The starting design is a 94-residue helical minibinder that rests mainly through its first and fourth helices on its target, a periplasmic protein from Neisseria sp. 3986.

Target sequence: MKKTFTALLISAAAASPLAMAKDVNIAENTSGLPAAQVENIARAAMALGAKEPLVIQKSADGVRISGSDSAVCQVKLSQDANPKILNVSCKK

Starting binder sequence: SDDRLEGLLQLVKDFRDLLEQVGFEDEGVKEALDKIAEAAEEGDEEAVKKLAKEFVKENGDELKEYLEDVDANAYDLLMIIIAFAKQFDDDDDD

The predicted pose of the binder on its target:
């Protein structure tokens, strides 16, 4: 009986990196918001001038994002079960 | 700053993808978003500012009304793009 190796050519190595850019570097997040919304808010803060790492904290009207460069962004959220972004502003 | 453009680039790409997912068919809107993404990839901050302001002026109100009931995630991304464009309108260097 001869051993015939069927070459197992399962190319399971293609973890496609094109599905994600990079994760936003968040040092602290006490907002309690869903992960997807936190990502959007973090990217908003970066687009408006905040630098990683970010600290995201719950505020009276929504969340406050602090960057490593002392930029502070305020995101106002609606006060319902499915919060919507009402406004984003950053102060220096 | 590269950090601002990198964040905006990802938001614009995500927003354009969400519009495709909900079946949004306005090619002019999608083309305008593609131009913003292209300018951001090139690091051309002045082009990004101009294109984002123009996009919001031409499309912001209609998209806001449309997406409010269609897709909450796309609505949030639109509100972020609007905030980005308004920062350049307000001229807050004082």

On binder helix 1, Arg4 lies against target Ala47 and Gly49, while Gln10, Leu11 and Asp14 gather around target Arg43. On binder helix 4, Asp76 hydrogen-bonds to the target's Gln37 and Ile85 backbone, and Met79, Ile80, Ala83 and Phe84 cover a largely nonpolar surface that includes target Ala44, Ala47, Leu48, Ile85 and Val88.

All structures and effects described here come from computation, not experiment. Each design makes substitutions in the best binder so far, the incumbent, and is compared with it.

## Design 1

The variant with Asp3 to Ala, Leu8 to Val and Glu68 to Gln shows poorer predicted binding. Val8 settles against target Ala47, but the neutral Gln68 on helix 3 cannot keep the salt bridge to target Lys84. The binder shifts, and its Glu6 also loses a salt bridge to target Lys22. The lost charge pairs may outweigh the added packing.

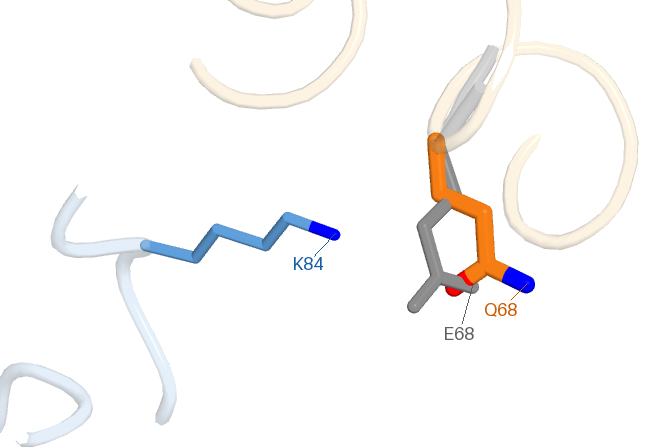
Glu68 to Gln near target Lys84, with the old binder laid onto the new pose, the old side chain gray, the new one orange and target residues blue. Here and below, any dashes link polar atoms that lie close in one sampled model; the text follows the consensus of the predictions, so the two can differ.

## Design 2

Carrying Leu11 to Gln, Ile80 to Thr and Gln87 to Ile, the binder is predicted to bind far less readily. No reliable pose emerges. In the incumbent, Leu11 leans on target Arg43 and Ile80 nestles among target Asn40, Ala44 and Ile85, so polar replacements plausibly weaken the packing of both helices.

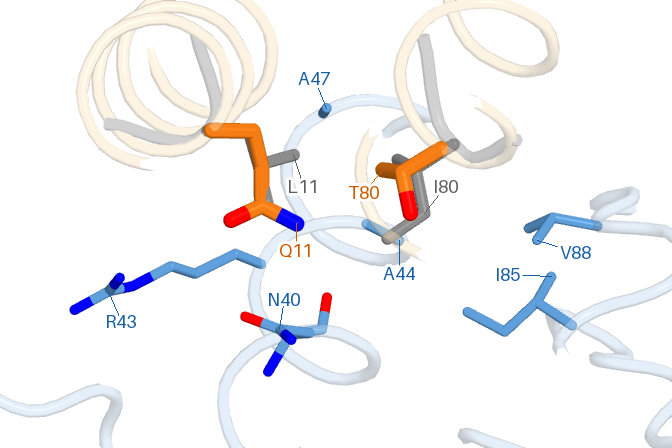
Leu11 to Gln and Ile80 to Thr, laid onto the earlier pose, with target Asn40, Arg43, Ala44 and Ile85.

## Design 3

For predicted binding, Asp76 to Ile with Ala83 to Val is strongly detrimental. The binder cannot be placed with confidence, leaving only the old contacts as a guide. An isoleucine side chain cannot make aspartate's hydrogen bonds to the target's Gln37 and Ile85 backbone, and valine may crowd target Val88.

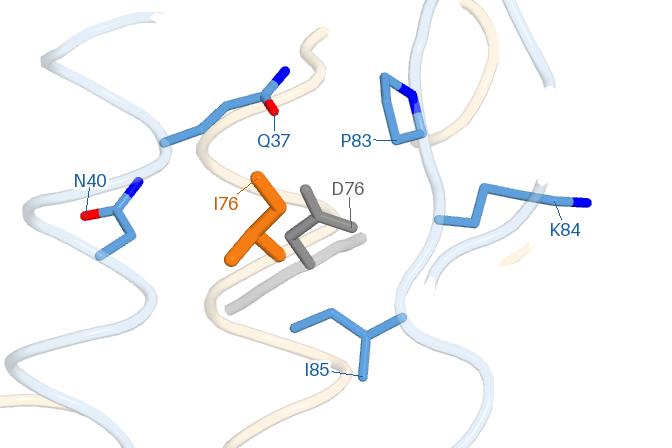
Asp76 to Ile, with target Gln37, Asn40 and Ile85.

## Design 4

With Leu11 to Gly and Met79 to Tyr, the binder is expected to hold the target much less firmly. Gly11 has no side chain to offer target Arg43. Tyr79 keeps the contact with target Ile85, reaches target Asn87 and Val88, and hydrogen-bonds to the backbone of target Leu86. However, the binder moves, drawing its Ile80 off target Asn40 and Ile85. One residue can gain contacts while the interface as a whole suffers.

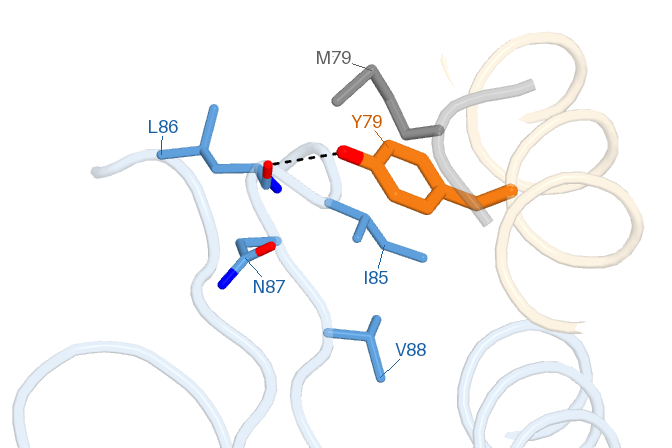
Met79 to Tyr, with target Ile85, Leu86, Asn87 and Val88.

## Design 5

When Arg4 to Tyr, Gln10 to Glu and Leu11 to Trp are combined, predicted binding worsens. Tyr4 only grazes target Ala47, and neither Glu10 nor Trp11 keeps the packing against target Arg43. Glutamate might seem a natural partner for that arginine, but no salt bridge forms between them in the shifted pose.

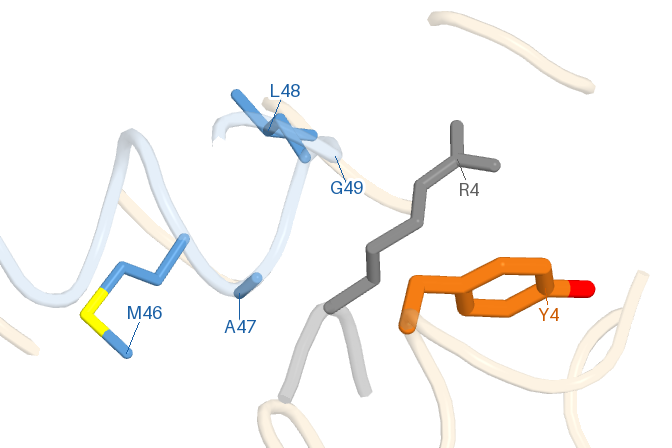
Arg4 to Tyr, with target Met46, Ala47, Leu48 and Gly49.

## Design 6

Glu6 to Asp with Leu77 to Thr is unfavorable for modelled binding. As the pose changes, Asp6 loses the salt bridge to target Lys22, and Thr77 loses leucine's contact with target Asn40. Both new side chains are shorter, which suggests a problem of reach, even where the charge is conserved.

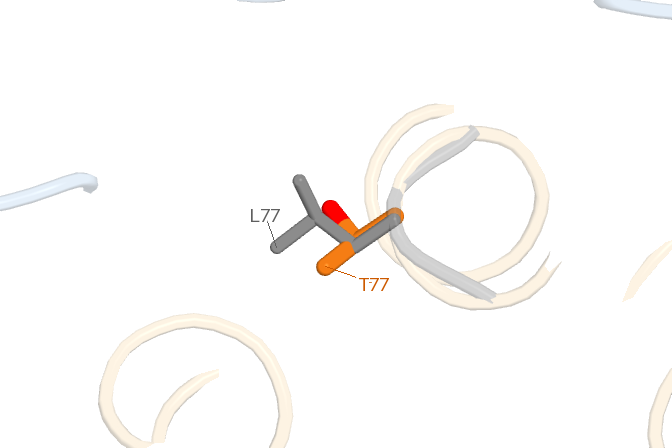
Leu77 to Thr, with the old binder laid onto the new pose and no target residue near enough to draw.

## Design 7

The variant with Arg4 to Phe and Asp14 to Thr shows much poorer predicted binding. Phe4 merely brushes the patch where arginine rested, and the uncharged Thr14 gives up the salt bridge to target Arg43. The repositioned binder picks up contacts with target Phe5, but its Leu11 leaves target Arg43 and its Asp76 loses the hydrogen bond to target Gln37, apparently a poor exchange.

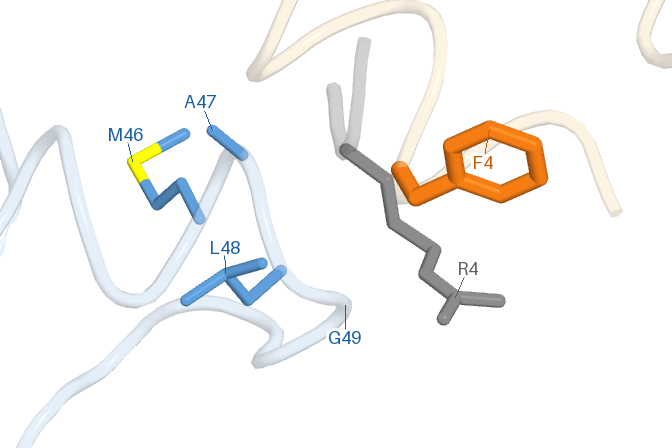
Arg4 to Phe, with target Met46, Ala47 and Gly49.

## Design 8

Given Asp14 to Glu and Ala83 to Asp, the binder is predicted to engage the target far less readily. Its placement is uncertain. Ala83 formerly sat against target Val88, where burying a carboxylate would probably be costly, and the longer Glu14 could also disturb the pairing with target Arg43.

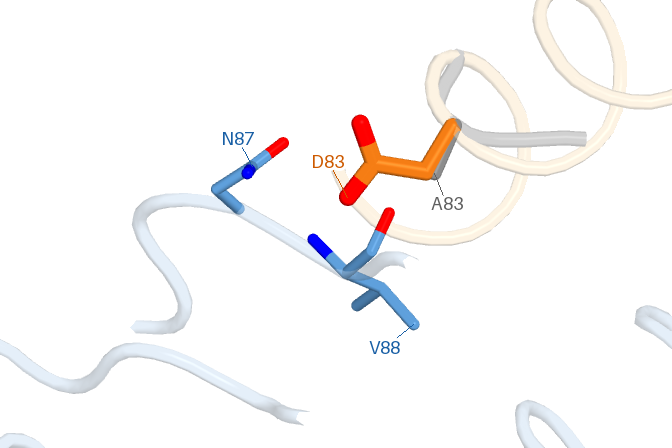
Ala83 to Asp, laid onto the earlier pose, with target Asn87 and Val88.

## Design 9

For computed binding, the combination of Leu8 to Asp, Asp76 to Asn and Gln87 to Glu is highly detrimental. Asn76 keeps the hydrogen bond to the backbone of target Ile85 but not the one to target Gln37. Glu87 still rests on target Leu48, while Asp8 loses a faint contact with target Ala47. The binder shifts and its salt bridges to target Lys22 and Lys84 break, so the cost may be spread across the interface.

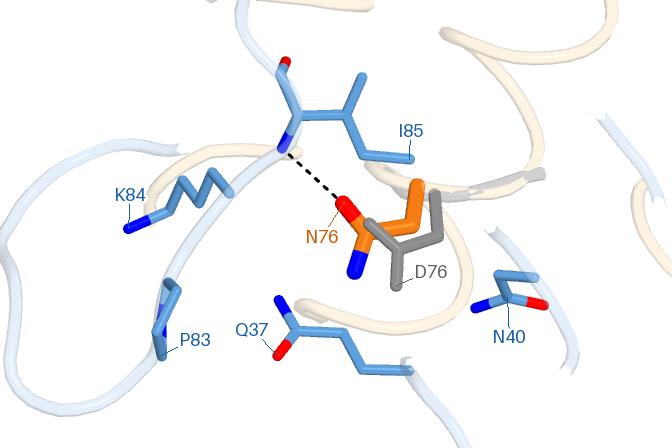
Asp76 to Asn near target Gln37, Asn40 and Ile85, with the old binder laid onto the new pose.

## Design 10

With Arg4 to Tyr and Leu8 to Arg, the modelled binder holds the target less firmly. Arg8 gains a hydrogen bond to the backbone of target Ala47, but Tyr4 only skims that region. In the altered pose, binder Asp76 loses both its hydrogen bonds to the target, which may cost more than the new bond returns. The starting design remains the incumbent.

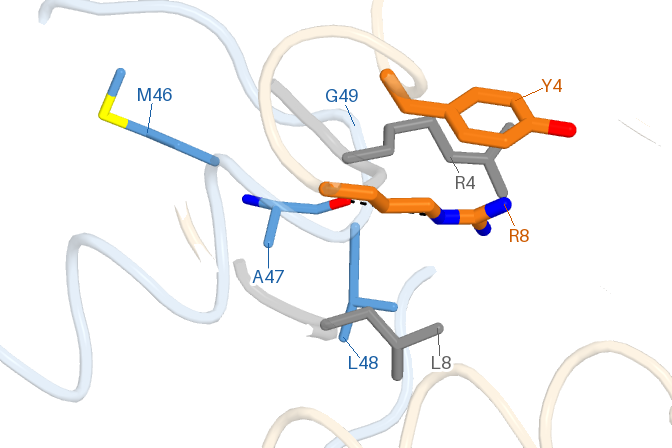
Arg4 to Tyr and Leu8 to Arg, with target Ala47, Leu48 and Gly49.

## Design 11

When Gln10 to Tyr, Ala72 to Ser and Asn73 to Glu are combined, predicted binding improves. Tyr10 lies against target Arg43 as glutamine did, Ser72 lightly touches target Lys84, and Glu73 preserves the hydrogen bond to target Asn40. An aromatic ring may offer arginine a broader surface, but the contacts do not clearly explain the gain, especially as binder Glu68 loses its salt bridge. All three substitutions pass into the new incumbent.

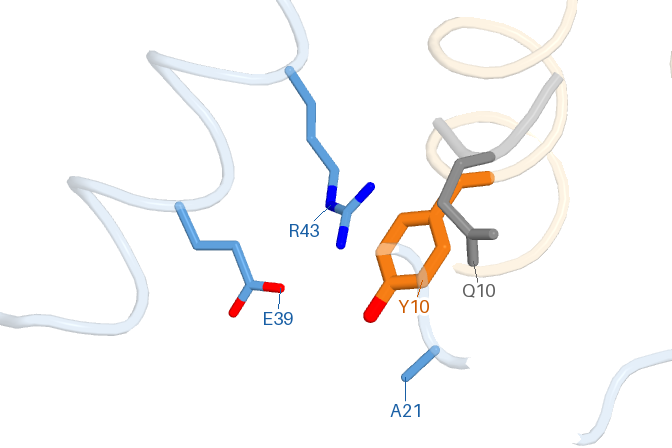
Gln10 to Tyr, with target Ala21, Glu39 and Arg43.

## Design 12

The set of Arg4 to Pro, Tyr10 to Asn and Tyr75 to Leu is very unfavorable for predicted binding. The incumbent's Arg4 hydrogen-bonds to the backbone of target Ala47, and proline loses that bond. Asn10 and Leu75 scarcely reach target Arg43 and Lys84, against which the two tyrosine rings lay. Thinner contact at all three sites probably adds up.

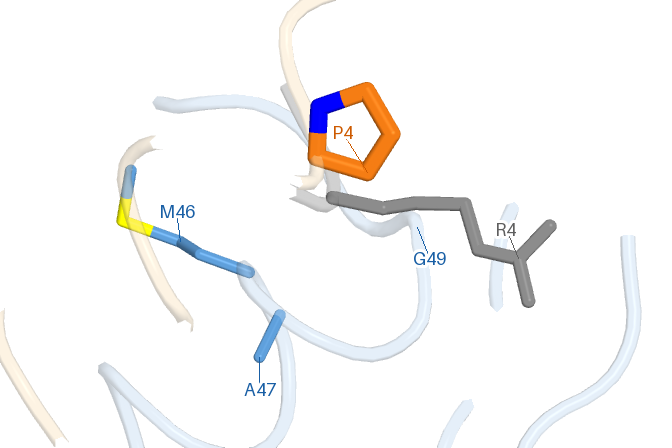
Arg4 to Pro near target Met46, Ala47 and Gly49, with the old binder laid onto the new pose.

## Design 13

The variant with Gly7 to Ala and Ala32 to Met shows much better predicted binding. Gly7 hardly reached target Ala47, whereas Ala7 fits against target Arg43, Met46 and Ala47. Its methyl group plausibly fills a gap, and alanine also favors a helix more than glycine does. Met32, on helix 2, makes no lasting target contact, although an indirect contribution cannot be excluded. Both substitutions are carried forward.

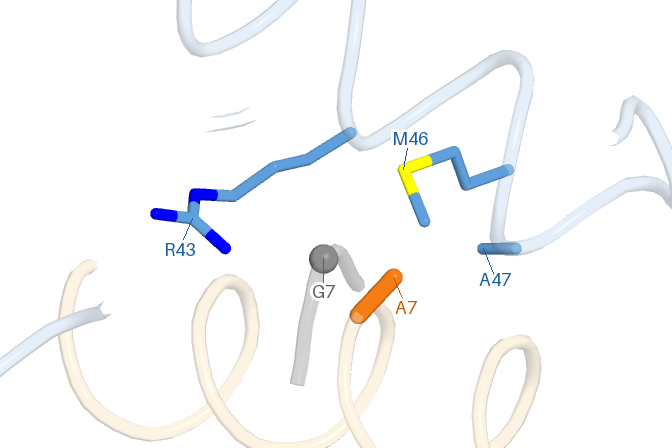
Gly7 to Ala, with target Arg43, Met46 and Ala47.

## Design 14

Bearing Phe15 to His, Met79 to Ile and Asp91 to Glu, the binder is expected to bind far less readily. Met79 spanned target Ile85 and Leu86, but the shorter, branched isoleucine reaches only the first. The binder shifts, losing its Glu68 salt bridge and Glu73 hydrogen bond. Its positions 15 and 91 have no stable target contact before or after.

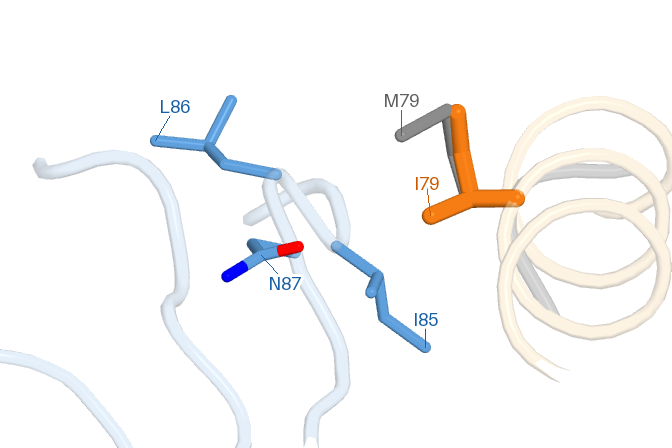
Met79 to Ile, with target Ile85, Leu86 and Asn87.

## Design 15

For predicted binding, the combination of Glu25 to Asp, Glu58 to Ser and Ile80 to Lys is severely detrimental. No dependable pose is found. Lysine would bring a charge into the site that Ile80 fills beside target Ala44 and Ile85, a likely penalty. The other substitutions may contribute, since the backbone of loop residue Glu25 bonded to target Thr6 and Glu58 grazed target Lys3.

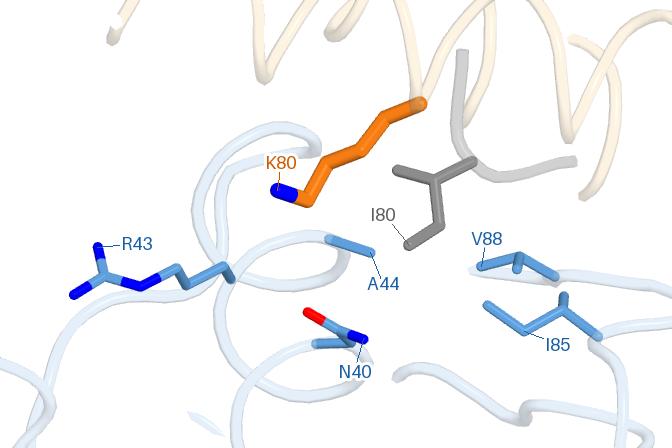
Ile80 to Lys, with target Asn40, Ala44 and Ile85.

## Design 16

With Phe15 to His and Met79 to Ile, the binder is predicted to hold the target much less firmly. As in Design 14, Ile79 misses target Leu86, and the same polar links to target Lys84 and Asn40 disappear. Asp91 to Glu is therefore not needed for the loss. The cause could be the shorter reach of Ile79, a disturbance within the binder from His15, or both.

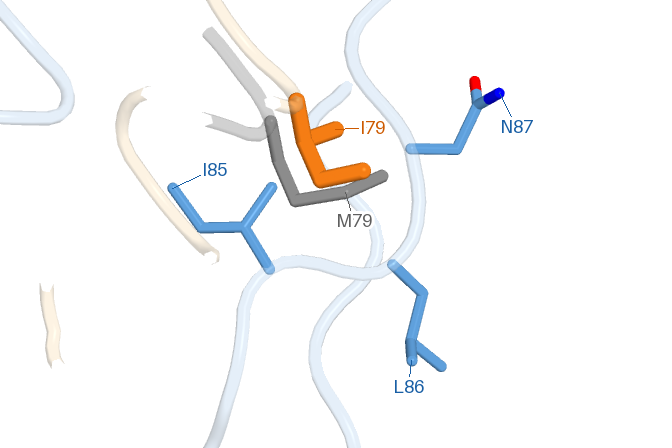
Met79 to Ile, alongside target Ile85, Leu86 and Asn87.

## Design 17

When Leu11 to Phe, Ala83 to Gly and Gln87 to Asp are combined, computed binding worsens. Phe11 spreads from target Arg43 onto target Asn40 and Ala44, and Asp87 adds a salt bridge to target Lys92. Yet Gly83 nearly loses touch with target Val88, and the shifted binder no longer seats its Ala7 on the target helix. The bulkier ring may prop the two helices apart.

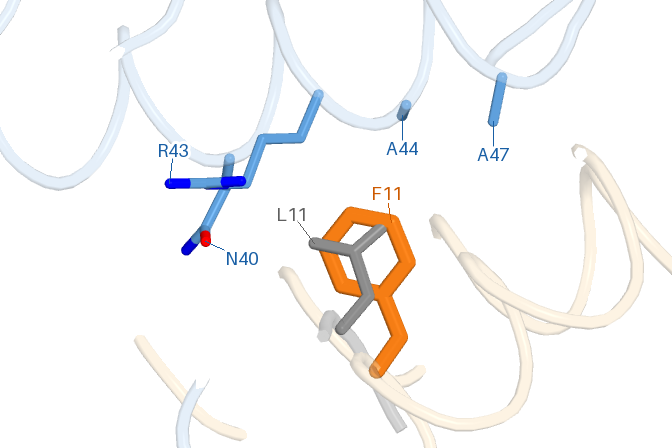
Leu11 to Phe, with target Asn40, Arg43, Ala44 and Ala47.

## What the predictions favor

Design 13 is the best overall, with far better predicted binding than the start and a confidently modelled interface. It carries Gly7 to Ala, Gln10 to Tyr, Ala32 to Met, Ala72 to Ser and Asn73 to Glu.

Final binder sequence: SDDRLEALLYLVKDFRDLLEQVGFEDEGVKEMLDKIAEAAEEGDEEAVKKLAKEFVKENGDELKEYLEDVDSEAYDLLMIIIAFAKQFDDDDDD

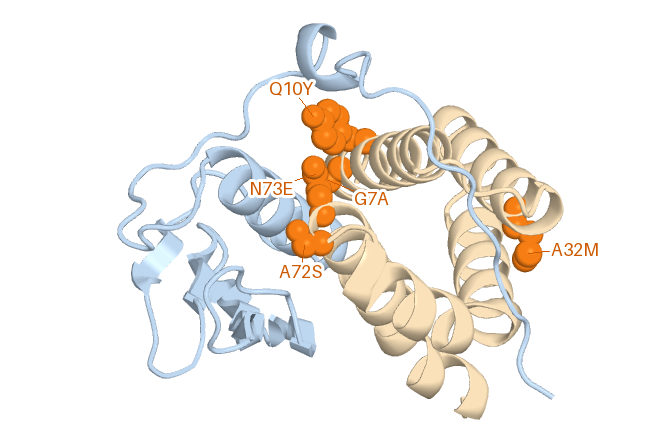
The final complex, with the target pale blue, the binder pale orange and the side chains that differ from the start as orange spheres.

Because substitutions come in groups, preferences at single positions are inferences. On binder helix 1, the predictions favor a close fit to the target helix bearing Arg43 and Ala47: a hydrogen-bonding arginine at 4, a small alanine at 7, tyrosine at 10 and leucine at 11. On binder helix 4, they favor nonpolar Met79, Ile80 and Ala83 against target Ile85, Leu86 and Val88, bordered by hydrogen bonds from binder Glu73 and Asp76. Binder Phe24, Val29 and Tyr66 also surround target Phe5, although contact with that residue appears in poorer designs too.

The changes to avoid are polar or charged side chains at binder positions 80 and 83, rings at 4, replacement of Leu11 or Asp76, and added bulk that wins a local contact while displacing the rest of the interface.